# A nanobody against a Vagococcus DUF1659 protein

An arginine sits on a strand beside a leucine-rich surface, its backbone exposed to an approaching binder. This is the site the nanobody covers on the target, a DUF1659 domain-containing protein from Vagococcus. Every structure here is a prediction, and every verdict on binding is drawn from those predictions, with nothing measured.

Target sequence: MKQWESTSLEVYFDVEGETSPKKVSLRNVVQEPEEEAVKGLGQTLGTLSPEEQSYNSSVIVNKSRVL

Starting nanobody: QVQLVESGGGPVEAGGSLRLSCAASGRSSSILLMAWFRQAPGKEREFLSVLFWDPGLRSIADSVKGRFTMSRDPAKITVYLQMNGLKPEDTAVYYCAASSRVPLEVLDSPSAYSDWGQGTQVTVSS

Backbone model:
């Protein structure tokens, strides 16, 4: 039996002048967050940041325990 | 210019529940995120949860997941912390915090937040 334990988000931003994206990690979010909500969060944060960064993508990480 | 007011704290027996609230007023329409922290005597402020106002997505610290849930009132700039299964080690002053800017690498740090409430005491007796 597979039992859900947690879901986390890794939100990536491209930063002007840098070769690798910047990552923000959010632990213990709701199970199965809506794709549009995750994208909207990333786009909003990228738009409002003073560091001239733009939303790249998000990774939804699910952890489940097999009993 | 943003004022945060916590309420709902008080004494509670172990195993009990409390619901804290935090109402924002003043120039609160620019708030991007709100968070809950707590501080036990002699300890540093501990991050508990953050809610991003739009689209309402939230994150909870490992130490309280499964027991604490952050939520918001869709009609006003107010957030809640539902605390279930309370233990004596949850005794602390609980703080509401808010920010209109996001230093993305430090969301669980008090330094990420520009506005703070006065705190509300939660005391859990055995």
């Amino acid at each position: 039996m597979k039992q859900w334990e947690s879901t986390s988000l890794e939100v990536y931003f491209d930063v002007e002048g840098e070769t690798s994206p910047k990552k923000v990690s959010l632990r213990n979010v709701v199970q199965e967050p809506e794709e549009e909500a995750v994208k909207g969060l990333g786009q909003t944060l990228g738009t409002l940041s003073p560091e001239e960064q733009s939303y790249n993508s998000s990774v939804i990480v699910n952890k489940s325990r097999v009993l | 210019q943003v004022q945060l007011v916590e309420s709902g704290g008080g004494p509670v027996e172990a195993g009990g529940s409390l619901r804290l609230s935090c109402a924002a007023s003043g120039r609160s329409s620019s708030i991007l995120l709100m968070a809950w922290f707590r501080q036990a005597p002699g300890k540093e402020r501990e991050f508990l949860s953050v809610l991003f106002w739009d689209p309402g997505l939230r994150s909870i610290a490992d130490s309280v997941k499964g027991r604490f849930t952050m939520s918001r009132d869709p009609a006003k700039i107010t957030v809640y912390l539902q605390m279930n299964g309370l233990k004596p080690e949850d005794t602390a002053v609980y703080y509401c915090a808010a920010s209109s800017r996001v230093p993305l690498e430090v969301l669980d740090s008090p330094s990420a937040y520009s506005d703070w409430g006065q705190g509300t005491q939660v005391t859990v007796s055995s």

Numbering runs sequentially along each chain, without an antibody scheme. Mutations are always in the nanobody, and target residues are labelled as such.

Initially, F52, P55 and L57 of CDR2 cover a hydrophobic patch around target L41. S59 and framework residue I60 hydrogen-bond to the backbone of the arginine, target R27, while D62 and K65 engage target N28. CDR3 reaches target F13, K22, V24 and L45.

## The hydrophobic face under CDR2 and CDR3

The first design, L107P + D108S, changes a leucine that grazes target V24 and L26 and an aspartate with no steady partner. Predicted binding is essentially unchanged, and the starting design stays. P107 rests against target L26, but L104 loses target V24 and L45, and E105 loses its salt bridge to target K22.

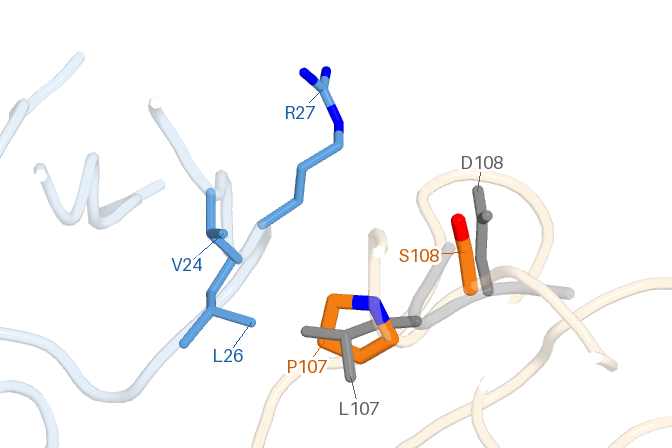
L107P + D108S near target V24, L26 and R27, with old side chains gray, new ones orange and target residues blue. Each close-up shows one of several predicted models, with close polar atoms joined by dashes; the text goes by what most predictions agree on, which may be fewer bonds.

L57G + L104W replaces two leucines, the first touching target L9 and L41, the second target F13, V24 and L45. The calculation strongly disfavors it and finds no reliable placement for the nanobody. Glycine removes a hydrophobic side chain and tryptophan may crowd its pocket, so either could be responsible.

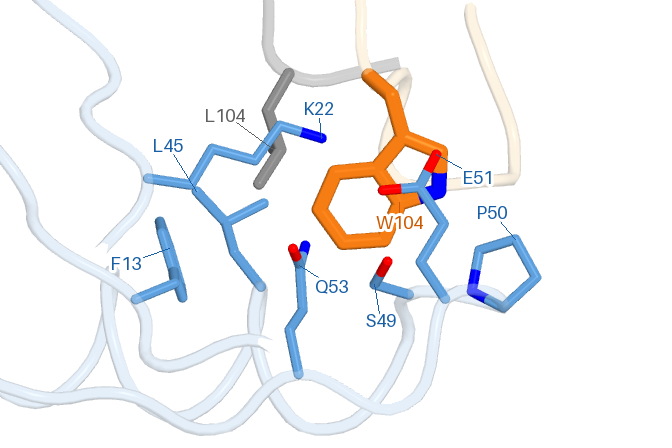
L104W laid onto the earlier pose, near target F13, L45 and Q53.

In P55E + E105W, the proline lies against target A37 and L41, and the glutamate pairs with target K22 while sitting near the like charge of target E51. This design ranks higher and becomes the best design so far. E55 keeps the proline's contacts, adds target G40 and hydrogen-bonds to target T44. W105 spreads over target F13, V15, K22 and V24, and L107 now reaches target L45. The new hydrogen bond, greater burial and relief of charge repulsion may together outweigh the lost salt bridge.

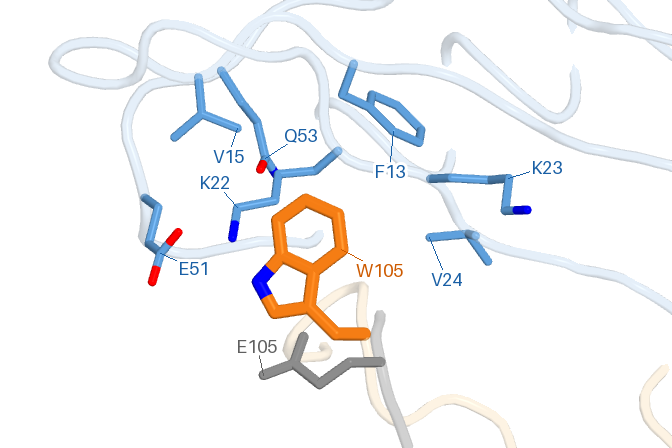
E105W among target F13, V15, K22, V24 and E51.

F52Y + L57M + L107F alters three hydrophobic contacts: F52 with target L26, L41 and L45, L57 with target A37, V38 and L41, and L107 with target V24 and L45. By the model, this nanobody is far less likely to bind, and its position is uncertain. Each replacement is longer or bulkier, and tyrosine brings a hydroxyl toward leucines, so the patch may lack room or polar partners for them.

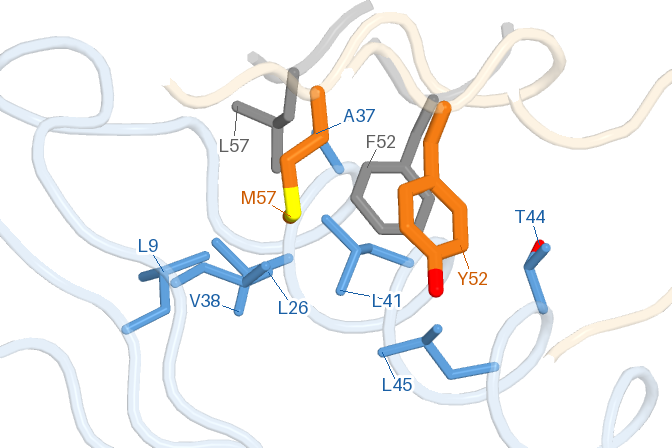
L57M + F52Y laid onto the earlier pose, near target L26, V38, L41 and L45.

E55L + W105F revisits the glutamate bonded to target T44 and the tryptophan lying across target F13, V15, K22 and V24. Predicted binding is sharply reduced, with no dependable complex. Leucine cannot make the hydrogen bond and phenylalanine covers less surface, though their effects cannot be separated.

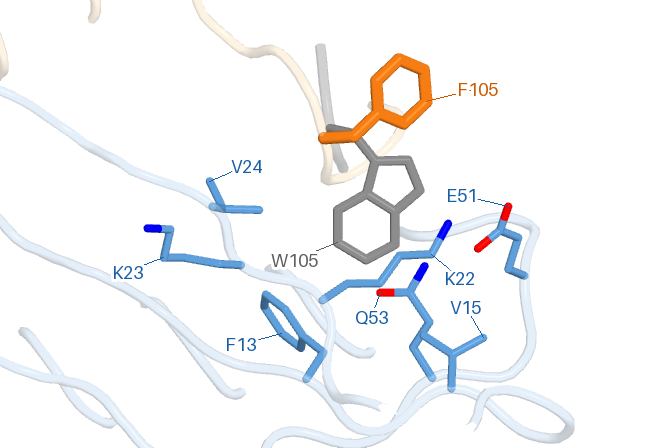
W105F beside target F13, V15, K22 and V24.

Next comes F52L + L104I, where F52 spans target L26, L41 and L45, and L104 meets target F13, L45 and S49. The pair is expected to reduce affinity. L52 retains only target L41, I104 touches target L45 and L48, and W105 loses target F13 and V24. The smaller residue at 52 probably leaves the patch underfilled, and CDR3's changed fit may add to the cost.

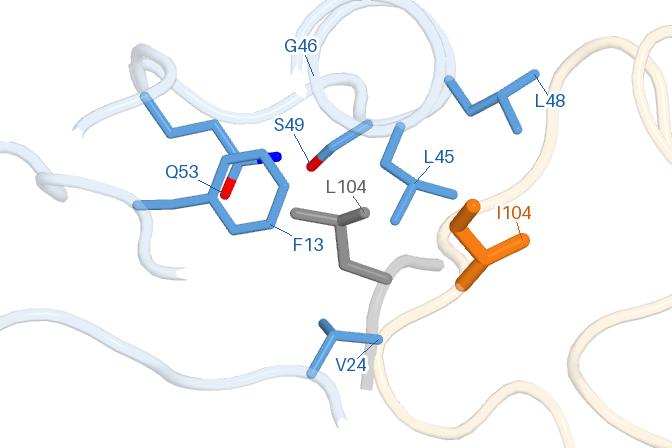
L104I near target F13, L45, L48 and S49.

E55F + W105D + L107V changes the partner of target T44, the tryptophan over target F13 and K22, and the leucine against target V24 and L45. It ranks lower. F55 covers the same stretch of helix without a hydrogen bond, D105 forms a salt bridge with target K22, and V107 only brushes target L26. I60 also loses its backbone bond to target R27. The charge pair apparently cannot make up for these losses.

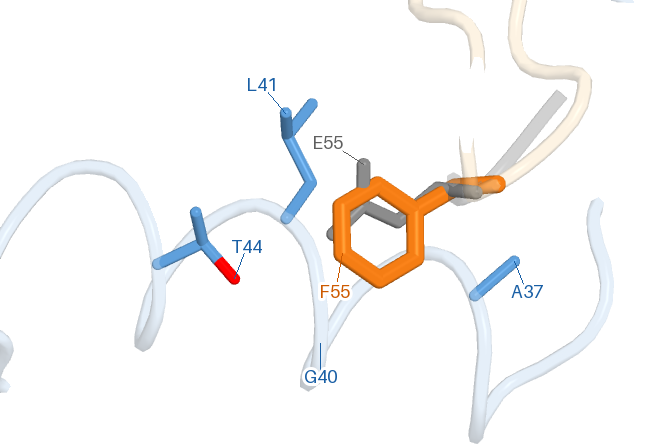
E55F against target A37, G40, L41 and T44.

F52P + E55D acts on two residues flanking target L41, which also reach target L26, L45 and T44 between them. The result is heavily disfavored by the calculation. P52 keeps only target L41, and D55 has no lasting contact. Aspartate may be too short to reach the threonine, while proline removes the aromatic ring and may distort CDR2.

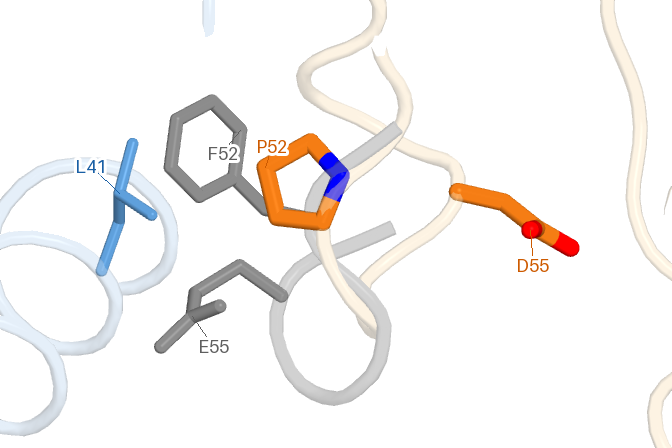
E55D + F52P near target L41, with the old nanobody laid onto the new pose.

## The rim of the site

R58V + S99T + D108E involves peripheral residues: R58 skims target N28, V29 and V30, and the other two have no stable contact. Predicted binding is improved, and all three mutations carry forward. V58 and T99 gain no contacts, but E108 forms a salt bridge with target R27, while W105 slips off target F13. Glutamate's extra reach is the visible explanation, although the other two mutations may help indirectly.

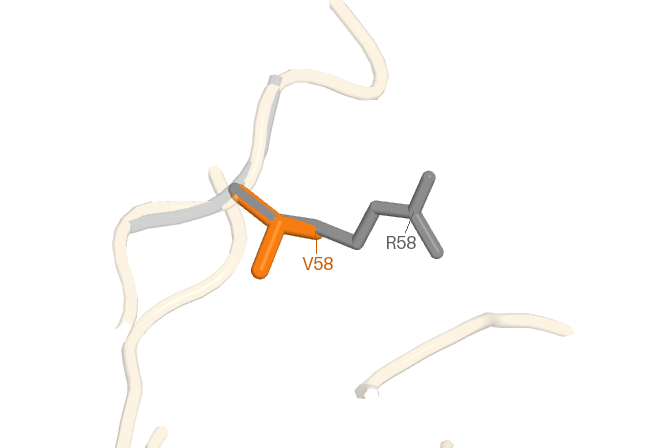
R58V, with no target residue close enough to be drawn.

In L32K + P103S, the CDR1 leucine touches target T44 and L48, and the proline lies at the fringe of target P50. The design ranks about level and is not kept. K32 holds target L48, plausibly through the hydrocarbon part of its side chain, and S103 remains marginal.

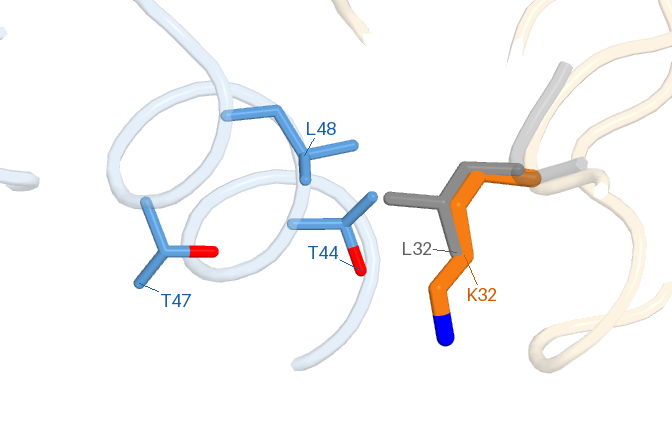
L32K beside target T44, T47 and L48.

E55W + L104M + E108R replaces three interface residues. E55 now bonds to both target T44 and the backbone of target L41, L104 nestles among target F13, V24, L45, S49 and Q53, and E108 pairs with target R27. The model makes binding much less likely and settles on no trustworthy arrangement. Arginine would face a like charge, and tryptophan lacks the carboxylate used at 55. Methionine's share is unknown.

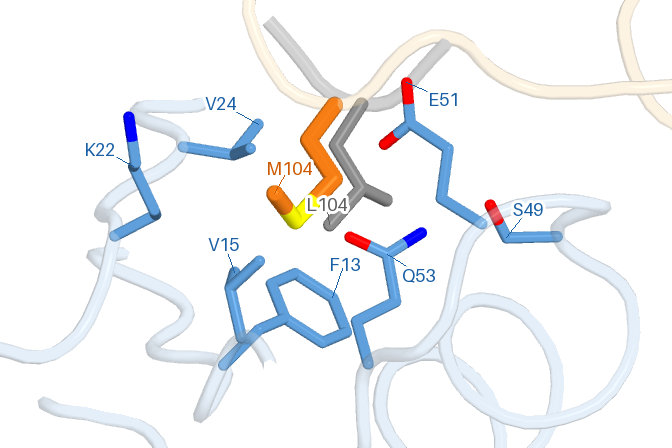
L104M near target F13, V24, S49 and Q53.

## The strand edge and neighboring loops

V58H + S59I changes a valine loosely adjoining target N28 to V30 and a serine that touches target L26 and bonds to the backbone of target R27. This design ranks far lower. H58 meets target V30 and I59 keeps target L26, but the serine's hydrogen bond is gone. So are I60's backbone bond and E108's salt bridge to target R27, along with F52's contact with target L26. A bulky, branched residue may be prying the strand edge away.

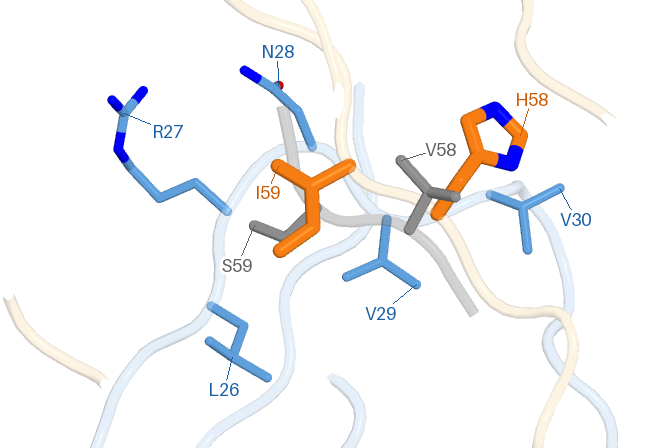
S59I + V58H along target L26, R27, N28 and V30.

With E55Y + V102T + L104I, the residues replaced are the glutamate bonded to target L41 and T44, a valine with side-chain and backbone contacts to target L48, and the leucine between target F13 and L45. Expected affinity hardly moves, so the best design so far stands. Y55 lies on target A37 and G40, T102 preserves the backbone bond, and I104 touches target F13, V24, L45 and L48. L57 shifts toward target L9 and V29. Evidently the hydrogen bonds at 55 can be spared in some combinations, perhaps through such repacking.

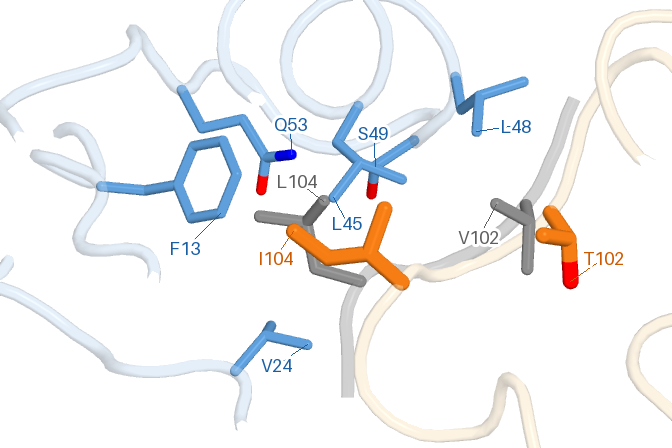
L104I + V102T near target F13, V24, L45 and L48.

S59A + R101V + L107A trims the serine bonded to target R27, an arginine just reaching target L48 and the leucine against target L45. Predicted binding drops steeply, and no convincing complex emerges. Alanine at 59 is small but has no hydroxyl, which hints that size is not the only requirement there. Lost packing at 107 or the change at 101 could matter too.

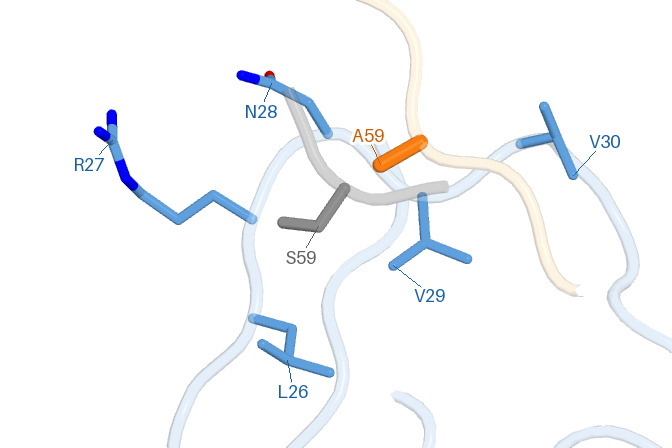
S59A beside target L26, R27 and N28.

S59N + W105L + E108D changes both of those side chains that bond to target R27 from positions 59 and 108, plus the tryptophan now resting on target K22. The calculation firmly disfavors the combination and cannot place it with confidence. Asparagine may not reproduce serine's geometry, aspartate shortens the reach to the arginine, and leucine offers less surface than tryptophan.

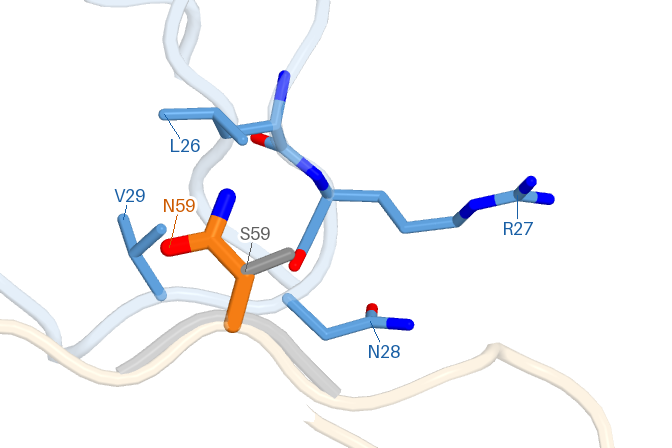
S59N laid onto the earlier pose, near target L26, R27 and N28.

S59G + L107V removes the side chain that meets target L26 and R27 and shortens the one touching target L45. By the model, binding is much less likely. The nanobody adopts a different pose, with G59 glancing off target L48 and V107 lightly touching target L41, T44 and L48. These side chains may help hold its orientation.

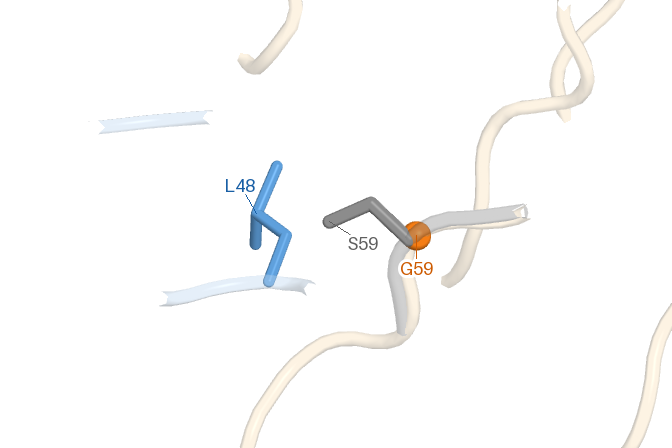
S59G near target L48, with the old nanobody laid onto the new pose.

## Along the helix

E55I + E108W exchanges two glutamates, one bonded to target L41 and T44, the other paired with target R27. It is expected to reduce affinity greatly. I55 contacts only target L41, and W108 merely brushes target S25. L32 loses target T44, and L57 loses target A37 and V38. The added hydrophobic side chains seem to bury too little to replace the polar interactions.

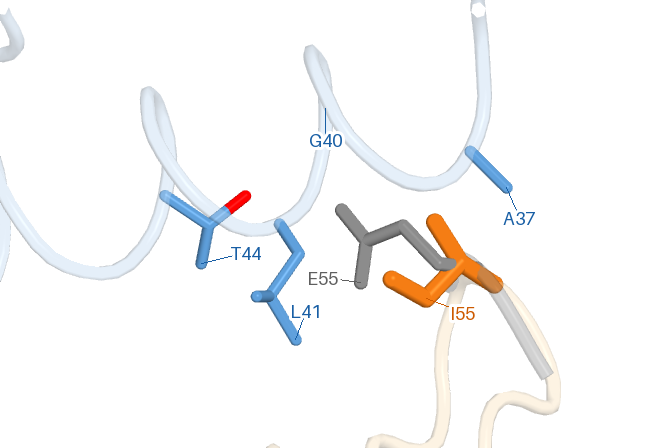
E55I beside target A37, G40, L41 and T44.

L32K + V102S changes the leucine touching target T44 and L48 and the valine that both leans on target L48 and bonds to its backbone. The design ranks higher and is kept. K32 retains both contacts, and S102 makes backbone hydrogen bonds with target L48 and S49, although L104 loses target S49. Since L32K appeared earlier in a neutral pair, a closer backbone fit at 102 is a plausible cause, but neither mutation is tested alone.

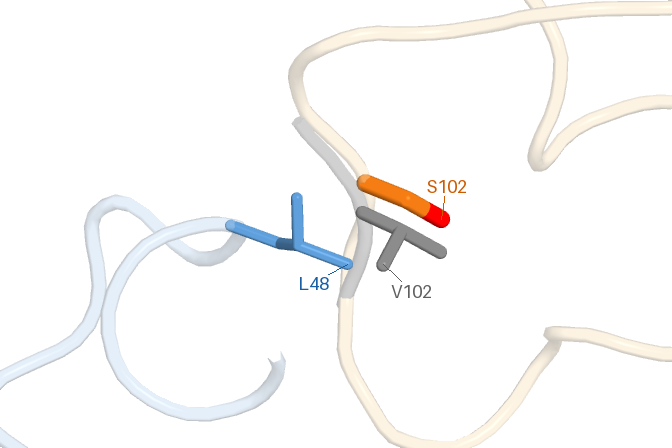
V102S beside target L48.

## What the target wants

The best design overall carries L32K + P55E + R58V + S99T + V102S + E105W + D108E. It ranks far above the start, with a confidently predicted interface.

Final nanobody: QVQLVESGGGPVEAGGSLRLSCAASGRSSSIKLMAWFRQAPGKEREFLSVLFWDEGLVSIADSVKGRFTMSRDPAKITVYLQMNGLKPEDTAVYYCAATSRSPLWVLESPSAYSDWGQGTQVTVSS

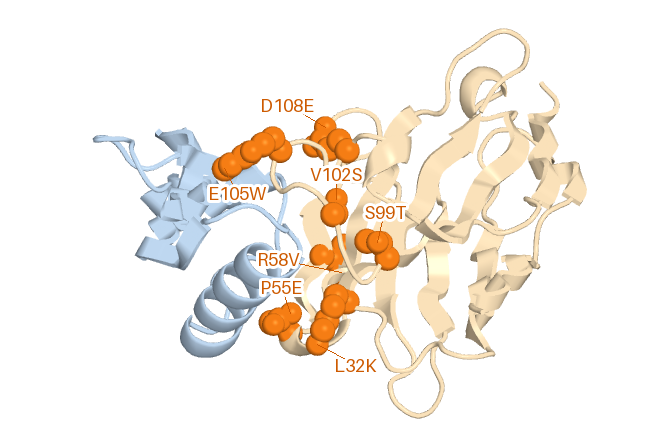
The final complex, with the target pale blue, the nanobody pale orange and side chains that differ from the start as orange spheres.

The predictions favor a closely fitted hydrophobic center: phenylalanine at 52 and leucine at 57 over the patch around target L41, and leucines at 104 and 107 by target L45. Isoleucine at 104 and proline at 107 are each tolerated in one combination. Tryptophan is favored at 105, against target K22 and V24.

Around that center, the model prefers polar groups with the right reach. These are serine at 59 for the backbone of target R27, glutamate at 108 for its charge, and glutamate at 55 for target T44, though tyrosine at 55 holds level in one design. I60, D62 and K65 support the edge around target R27 and N28. At the helix end, lysine fits at 32, and serine at 102 accompanies backbone bonding to target L48 and S49.

The calculations argue against replacing S59, shrinking F52, stripping or enlarging the central leucines, and swapping E108 for a positive or bulky residue. Because every design combines mutations, these are modelled preferences of combinations, and each single assignment remains an inference.